Student: The target is a type II toxin-antitoxin system HigB family toxin from Verrucomicrobiota: MVLIVRLIKRSTLREYATRFPKAVRPLDDWARLAVSGAWQNFVETRRMFPHADQIKVKSGRTVTIFNVCGNDFRLITAIHYDKQKIFVLNFLTHAEYSRNTWKNRR

The starting binder is a nanobody: EVQLQASGGGFVQPGGSLRLSCAASGATSNGIAMGWFRQAPGKEREFVSAIIFRSGDRHYYADSVKGRFTISRDNSKNTVYLQMNSLRAEDTATYYCAWVVSLPDDTYSRYWGQGTQVTVSS

Predicted starting complex, target first:
């Protein structure tokens, strides 16, 4: 059984890693693990990434947030489980995430 | 195409051990990861363990199996093992392996093996 999985845009992860060199390996590990996950829902996502959070923003859209480098960074994604697509939306320091301005743009 | 053969399941008493194998053949050269998943009747599929193939292997485990299960692969890099120690009744499930290859344009193909049954009972 073959399933095509898309990670959109992986090149953006490389840009984040350029700004934050300590995240180079953790982001690549995250990407490889995420595409291997075969997640059908957030419960399965959280079994692989136990600290992942799912947040519904004001528009009603759902984002999934992953910890990277312990508590140093947050990777903001949108996961379309039915289409097996993972969109990388933002990569924030703990401080930037705590300010919550990223939520208001939804 | 990749073909996967999962094996090594069986019946074992609590506290016992089993070693599962997943052998990949075919177009395996672009492999980036292999994972083990399990599903008991009437339950959702559960992630068990994964091995990521880059700059040496990286190993990941579900919290429920940490310290008891060990994932590894052989010298050929095409067979992945799951050593399962200190088995418990709740480990009873059909175990499936999956192999992921990289394709162009941020896409990936995931191949699934047939399951192998693990039954832990007195």
């Amino acid at each position: 059984m073959v399933l095509i999985v898309r990670l959109i845009k992986r090149s953006t992860l490389r840009e984040y890693a350029t700004r934050f060199p300590k995240a180079v390996r953790p982001l690549d590990d995250w990407a490889r693990l995420a595409v291997s996950g075969a997640w059908q829902n957030f419960v399965e996502t959280r079994r692989m990434f136990p600290h992942a959070d799912q947040i519904k923003v004001k528009s009603g859209r759902t984002v999934t947030i992953f910890n990277v480098c312990g508590n140093d960074f947050r990777l903001i994604t949108a996961i379309h489980y039915d289409k097996q697509k993972i969109f990388v939306l933002n990569f924030l320091t703990h401080a930037e995430y705590s300010r919550n301005t990223w939520k208001n743009r939804r | 195409e990749v073909q996967l053969q999962a094996s090594g399941g069986g019946f074992v008493q609590p506290g016992g051990s089993l070693r599962l194998s997943c052998a990949a053949s075919g177009a395996t050269s672009n492999g980036i990861a292999m994972g083990w998943f399990r599903q008991a009747p009437g339950k959702e599929r559960e992630f068990v363990s994964a091995i990521i193939f880059r700059s040496g292997d990286r190993h990941y485990y579900a919290d429920s199996v940490k310290g008891r299960f060990t994932i590894s692969r052989d010298n050929s890099k095409n067979t992945v093992y799951l050593q399962m120690n200190s088995l418990r009744a709740e480990d009873t499930a059909t175990y499936y392996c999956a192999w992921v290859v990289s394709l162009p344009d941020d896409t990936y193909s995931r191949y699934w093996g047939q399951g192998t049954q693990v039954t832990v009972s007195s």

Where do they meet?

Tutor: Every structure and binding effect here comes from computation rather than measurement. Numbering is sequential along each chain, with no antibody scheme.

The binder's CDR3 and framework Trp112 pair backbone to backbone with the target's first strand, Met1 to Leu7. CDR1 and CDR2 meet a target helix bearing Asp28, Asp29, Arg32 and Leu33, while the framework reaches target Glu44, Arg47 and Met48.

Student: With that design as the current lead, could p.Val100Tyr/p.Tyr111His give it a tighter hold?

Tutor: No, the predicted hold is far looser. In CDR3, Val100 rests against target Ser36 and Tyr111 against target Val2, but the mutant cannot be placed reliably. Tyrosine may crowd the helix, or histidine may cover the valine poorly; the replacements cannot be separated.

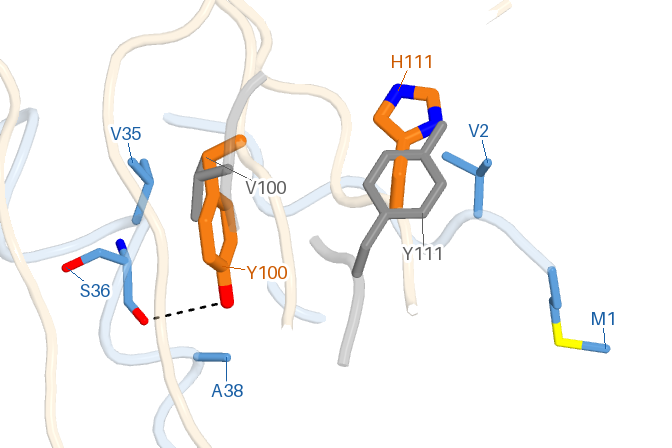
The p.Val100Tyr/p.Tyr111His replacements, with old side chains gray, new ones orange, and target residues including Val2 and Ser36 blue. Throughout, dashed lines are the polar contacts of just the one model drawn; some don't hold up in repeat predictions, and the text doesn't count them.

Student: Does the nanobody bind better with p.Asp106Tyr/p.Tyr108Asn?

Tutor: No, it is predicted to bind far worse. Both CDR3 residues pair with the target strand, Asp106 at Leu7 and Tyr108 at Val5, and both hydrogen-bond to target Arg10. No convincing complex remains. Asparagine may be too small and polar to replace a ring covering target Val5 and Val35, though either replacement could be responsible.

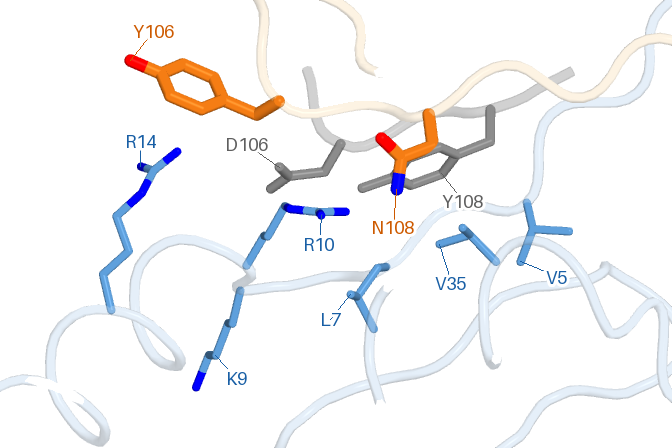
The p.Asp106Tyr/p.Tyr108Asn replacements beside target Val5, Leu7, Arg10 and Val35.

Student: How does p.Thr107Ile alter recognition of the target?

Tutor: Predicted recognition is essentially unchanged, so the current lead stays. CDR3's Thr107 lies against target Ile4 and Arg6, while isoleucine keeps only Arg6. Both side chains are beta-branched and suit strands, which may explain the tolerance.

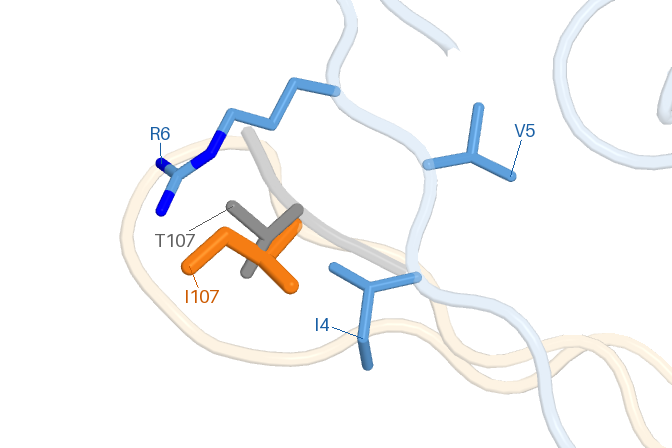
The p.Thr107Ile replacement beside target Ile4, Val5 and Arg6.

Student: Could p.Val100Leu/p.Arg110Ile tighten the hold?

Tutor: No, the modelled hold is looser. In CDR3, Leu100 adds target Arg32 and Val35 to its Ser36 contact. Ile110 keeps the backbone pairing with target Leu3 but lacks arginine's hydrogen bond to the target Val35 backbone. Binder Thr107 and Tyr108 also lose packing along the strand, and the added helix contact apparently fails to compensate.

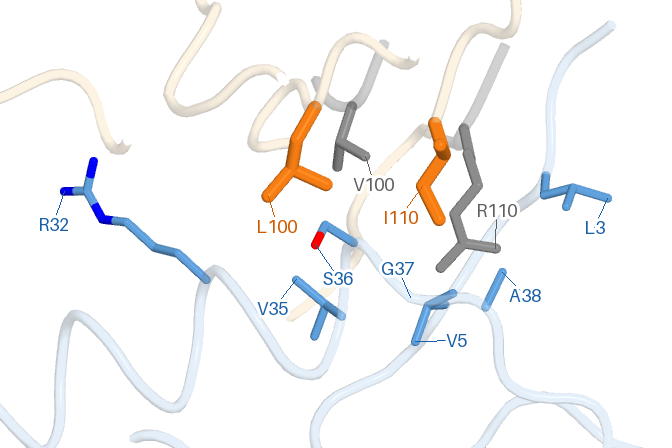
The p.Val100Leu/p.Arg110Ile replacements near target Leu3, Arg32, Val35 and Ser36.

Student: Does it bind better with p.Arg110Tyr?

Tutor: No, computed binding is far worse. Binder Arg110 links the target's strand to its Val35 backbone and Ala38, whereas the mutant has no dependable placement. A rigid ring probably cannot reproduce arginine's flexible reach and hydrogen bonding.

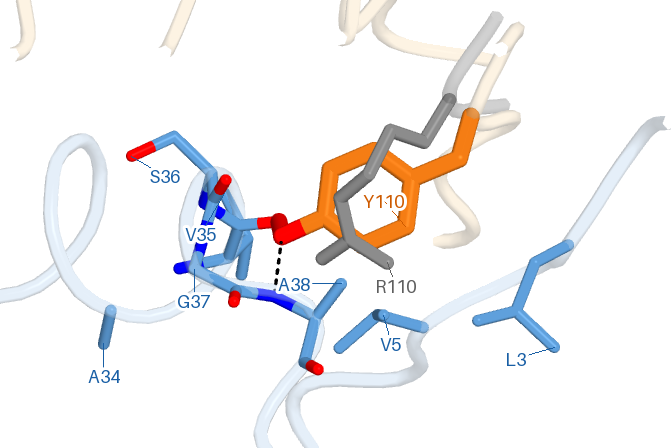
The p.Arg110Tyr replacement near target Leu3, Val35 and Ala38.

Student: How does p.Asp106Gly/p.Tyr108Asn alter recognition?

Tutor: Predicted recognition worsens greatly. The original CDR3 pair engages target Val5, Leu7, Arg10 and Val35, but the new contacts are too uncertain to read. Both mutants carrying Asn108 fare badly, casting suspicion on the loss of that ring without isolating it.

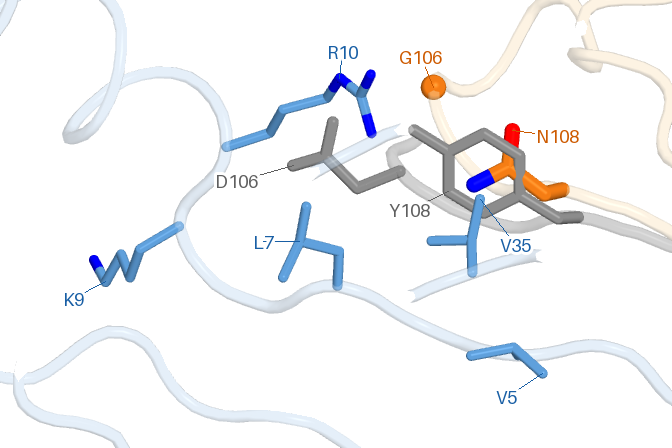
The p.Asp106Gly/p.Tyr108Asn replacements beside target Val5, Leu7, Arg10 and Val35.

Student: Could p.Ala33Val/p.Asp106Gly give a tighter hold?

Tutor: Yes, a tighter hold is predicted, and this becomes the current lead. CDR1's Ala33 only grazes target Ser36, whereas valine sits against both Arg32 and Ser36. Binder Gly106 gives up the hydrogen bonds to target Leu7 and Arg10. Elsewhere, binder Ile32 gains a backbone hydrogen bond to target Arg32, and binder Phe37 and Val100 gain packing against target Met48 and Val35, respectively.

Valine may fill a gap and glycine may relax the loop, but neither earns the credit alone. Since Gly106 is acceptable here, Asn108 looks the likelier earlier problem.

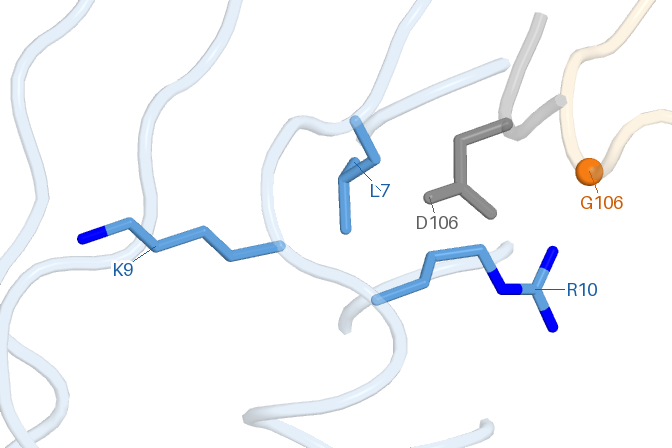
The p.Asp106Gly replacement beside target Leu7, Lys9 and Arg10.

Student: Does this lead bind better with p.Leu103Ser?

Tutor: Yes, predicted binding is better, and Ser103 joins the current lead. Neither residue at this CDR3 position touches the target consistently. Binder Arg110 gains packing against target Leu3 while losing hydrogen bonds to target Gln84 and the Val35 backbone. These shifts do not clearly explain the gain; perhaps a polar residue suits the loop better.

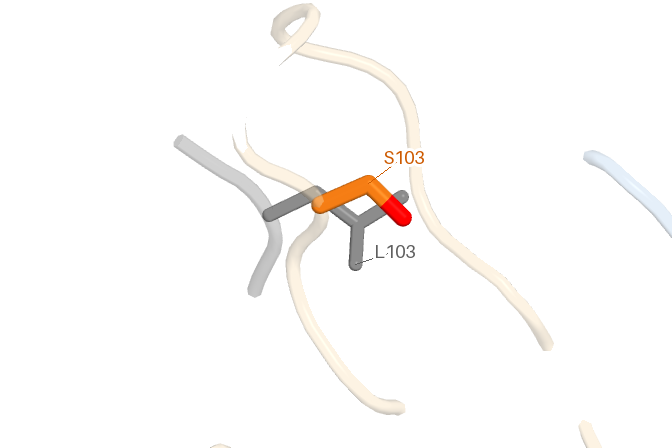
The p.Leu103Ser replacement, with no target residue close enough to draw.

Student: What does p.Ile52Lys/p.Thr107Met do to recognition?

Tutor: It worsens sharply in the prediction, leaving no trustworthy complex. CDR2's Ile52 normally nestles against target Asp29, Arg32 and Leu33, and binder Thr107 against target Ile4 and Arg6. Lysine may bring unwelcome charge beside that arginine and leucine, but methionine's loss of beta-branching could also matter.

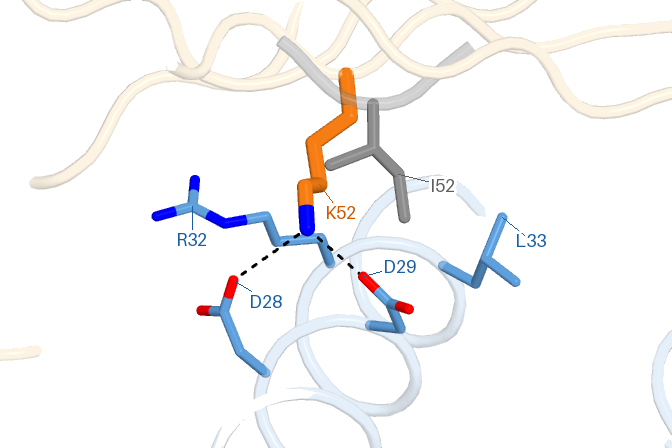
The p.Ile52Lys replacement near target Asp29, Arg32 and Leu33.

Student: Could p.Arg54Gly tighten the hold?

Tutor: No, the expected hold stays similar, and the current lead keeps arginine. CDR2's Arg54 forms salt bridges with target Asp28 and Asp29 but also sits near the target's positive Arg25 and Arg32. Glycine makes no lasting contact, so lost attraction and relieved repulsion may roughly cancel.

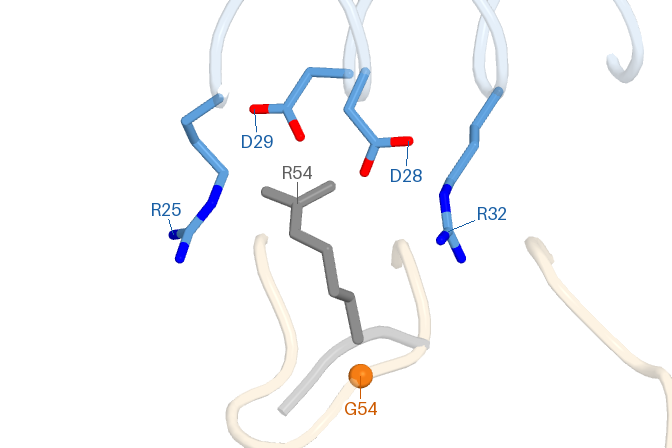
The p.Arg54Gly replacement beside target Arg25, Asp28, Asp29 and Arg32.

Student: Does the nanobody bind better with p.Val33Tyr?

Tutor: No, modelled binding is far worse. CDR1's Val33 fits against target Arg32 and Ser36, while tyrosine yields no reliable arrangement. A space that accepts alanine or valine is probably too small for an aromatic ring.

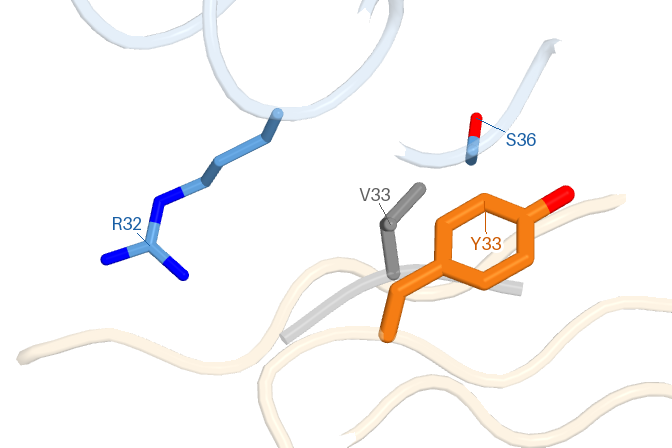
The p.Val33Tyr replacement beside target Arg32 and Ser36.

Student: How does p.Arg110Lys alter recognition?

Tutor: Computed recognition becomes far worse. In the current lead, Arg110 lies against target Leu3, Ser36 and Ala38 and hydrogen-bonds to the Ser36 backbone. Lysine retains the strand pairing and Ser36 packing, loses the other packing, and bonds to the target Gly37 backbone instead. Positive charge alone seems insufficient without arginine's broad, flat guanidinium group.

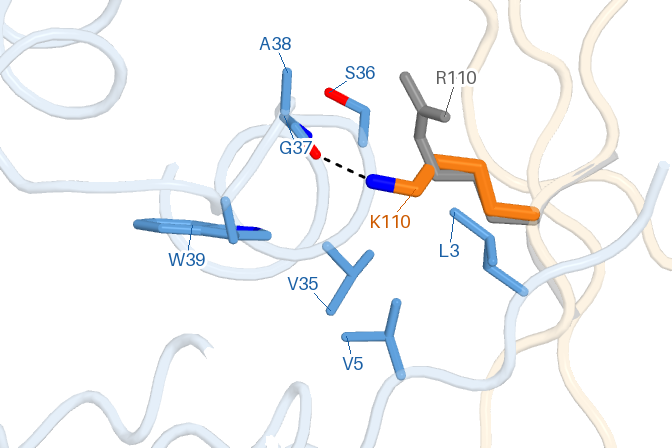
The p.Arg110Lys replacement near target Leu3, Ser36, Gly37 and Ala38.

Student: Could p.Arg110Glu give a tighter hold?

Tutor: No, a far looser hold is predicted, with no credible bound position. Glutamate is shorter and cannot donate the hydrogen bond that arginine gives the target Ser36 backbone. Its negative charge is probably also ill suited to the carbonyl oxygens at that helix end.

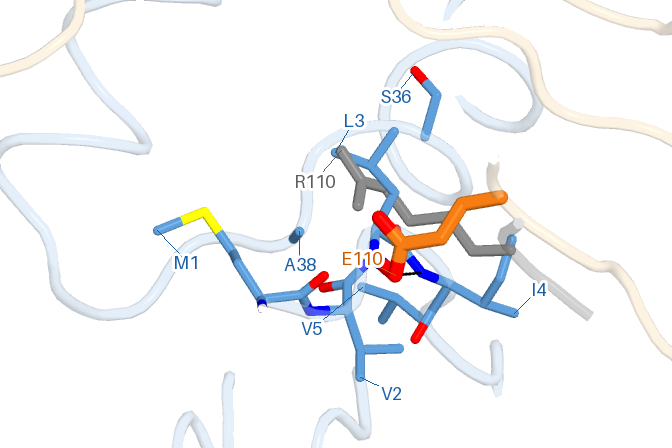
The p.Arg110Glu replacement near target Leu3, Ser36 and Ala38.

Student: Is binding better with p.Val100Ala?

Tutor: No, it is predicted to be worse. CDR3's Val100 presses against target Val35 and Ser36, whereas alanine merely brushes Val35. Trimming the branched side chain probably leaves that patch underfilled.

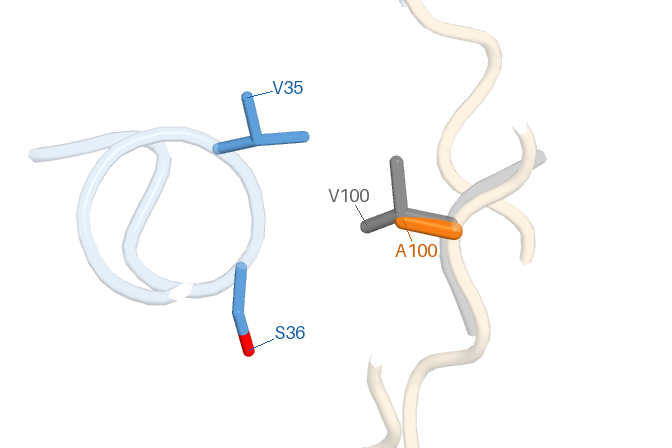
The p.Val100Ala replacement beside target Val35 and Ser36.

Student: How does p.Gly56Pro/p.Ser109Val change recognition?

Tutor: Predicted recognition worsens greatly, and the complex becomes uncertain. CDR2's Gly56 has no persistent target contact, and CDR3's Ser109 only skims target Val2, Leu3 and Ile4, so contacts explain little. Proline might distort its loop, or valine might crowd the paired strands.

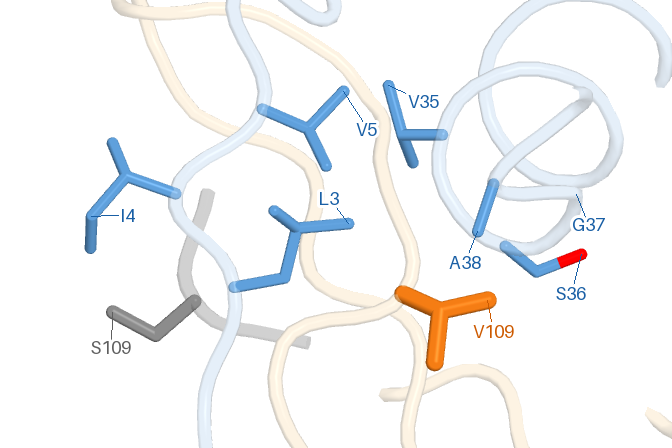
The p.Ser109Val replacement, overlaid on the current lead's pose, near target Leu3, Ile4 and Val5.

Student: Could p.Ala50Leu tighten the hold?

Tutor: No, the computed hold is far looser. CDR2's Ala50 scarcely reaches target Leu33, and leucine does pack against it. However, binder Ile32 loses its backbone hydrogen bond to target Arg32, and binder Val100 and Arg110 lose packing against target Val35 and Leu3, respectively. The added bulk may wedge the surfaces apart.

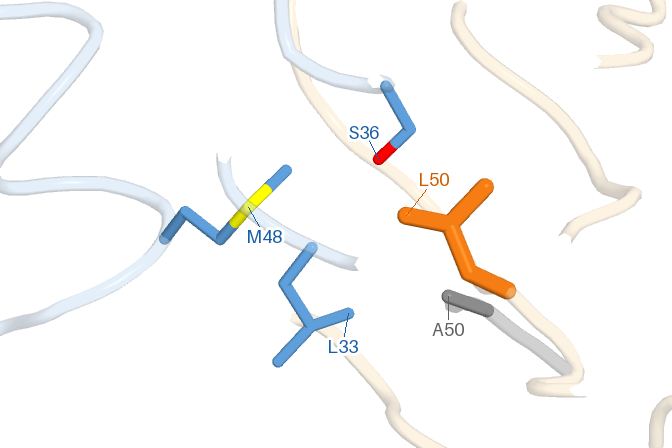
The p.Ala50Leu replacement near target Leu33, Ser36 and Met48.

Student: Does it bind better with p.Tyr108Phe?

Tutor: No, predicted binding is about the same, so tyrosine stays. Phenylalanine preserves CDR3's strand pairing and its packing against target Val5, Arg10 and Val35. The hydrogen bond to Arg10 disappears, as does binder Arg110's packing against target Leu3. The ring seems to matter more than its hydroxyl.

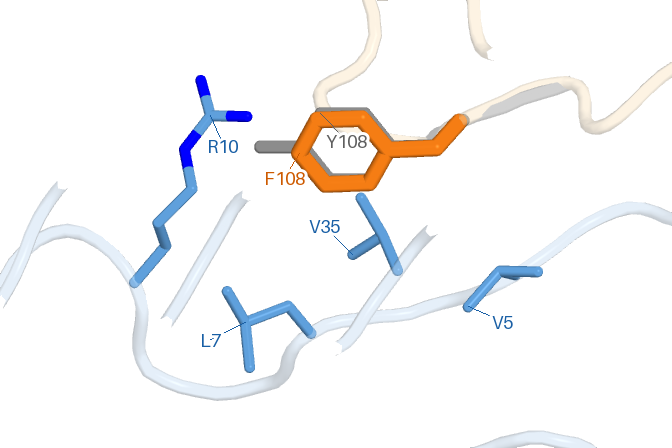
The p.Tyr108Phe replacement beside target Val5, Arg10 and Val35.

Student: How does p.Ile32Gln alter recognition?

Tutor: Modelled recognition is far worse. CDR1's Ile32 both leans on target Arg32 and bonds to it through the binder backbone. Glutamine keeps only the hydrogen bond, suggesting that nonpolar packing against the arginine matters.

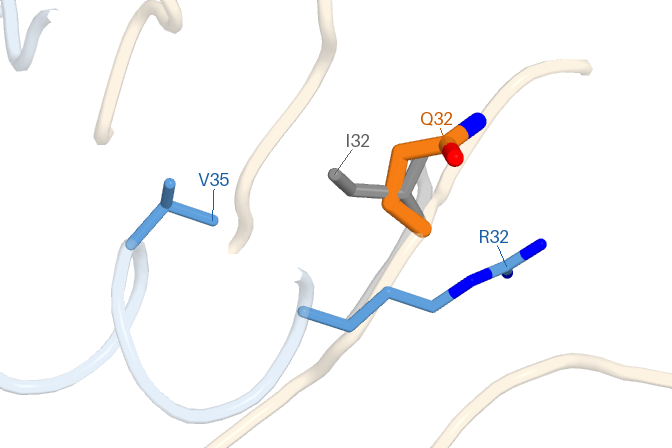
The p.Ile32Gln replacement beside target Arg32 and Val35.

Student: Could p.Arg58His/p.Thr107Tyr give a tighter hold?

Tutor: No, the predicted hold is far looser. In CDR2, His58 trades arginine's salt bridge with target Asp29 for hydrogen bonds to target Arg25 and Asp29. In CDR3, Tyr107 keeps threonine's packing partners and adds a hydrogen bond to target Arg6. Binder Arg110 switches hydrogen-bond partners, and binder Trp112 loses packing against target Met1. The losses may outweigh the new bonds, but neither replacement can be singled out.

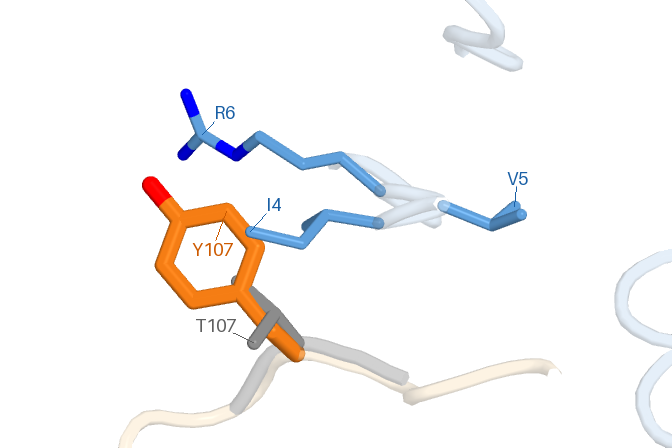
The p.Thr107Tyr replacement beside target Ile4, Val5 and Arg6.

Student: Which design is best overall?

Tutor: The one carrying p.Ala33Val/p.Leu103Ser/p.Asp106Gly, predicted to bind far better than the start: EVQLQASGGGFVQPGGSLRLSCAASGATSNGIVMGWFRQAPGKEREFVSAIIFRSGDRHYYADSVKGRFTISRDNSKNTVYLQMNSLRAEDTATYYCAWVVSSPDGTYSRYWGQGTQVTVSS

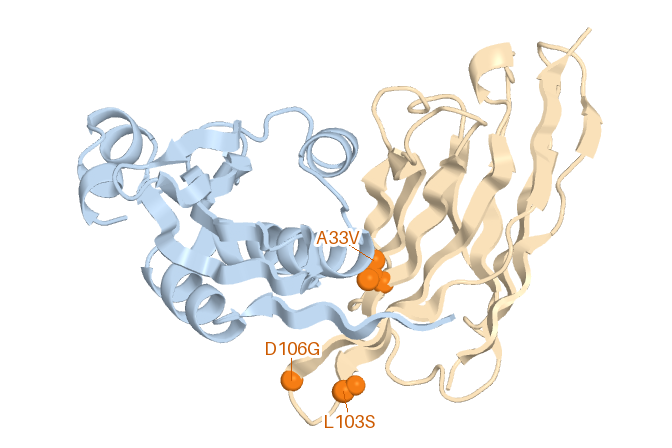
The whole final complex, with the target pale blue, the binder pale orange, and side chains that differ from the start as orange spheres.

Student: What does this target want from a binder?

Tutor: The predictions favor backbone pairing with the target's first strand through binder positions 108, 110 and 112. They favor an aromatic ring at 108 and specifically arginine at 110, where lysine, glutamate and tyrosine all fare far worse.

Against the target helix from Arg32 to Ser36, they favor branched nonpolar side chains: binder Ile32, Val33, Val100 and probably Ile52. In the CDR3 loop they prefer Ser103, and Gly106 at least alongside Val33. Binder Arg54 can give way to glycine, and Thr107 to isoleucine, with little predicted effect.

They argue against adding bulk at binder position 50, placing a ring at 33, shrinking 100 or making 32 polar. A new contact appears to be a poor bargain when it disturbs the fit along the strand and helix.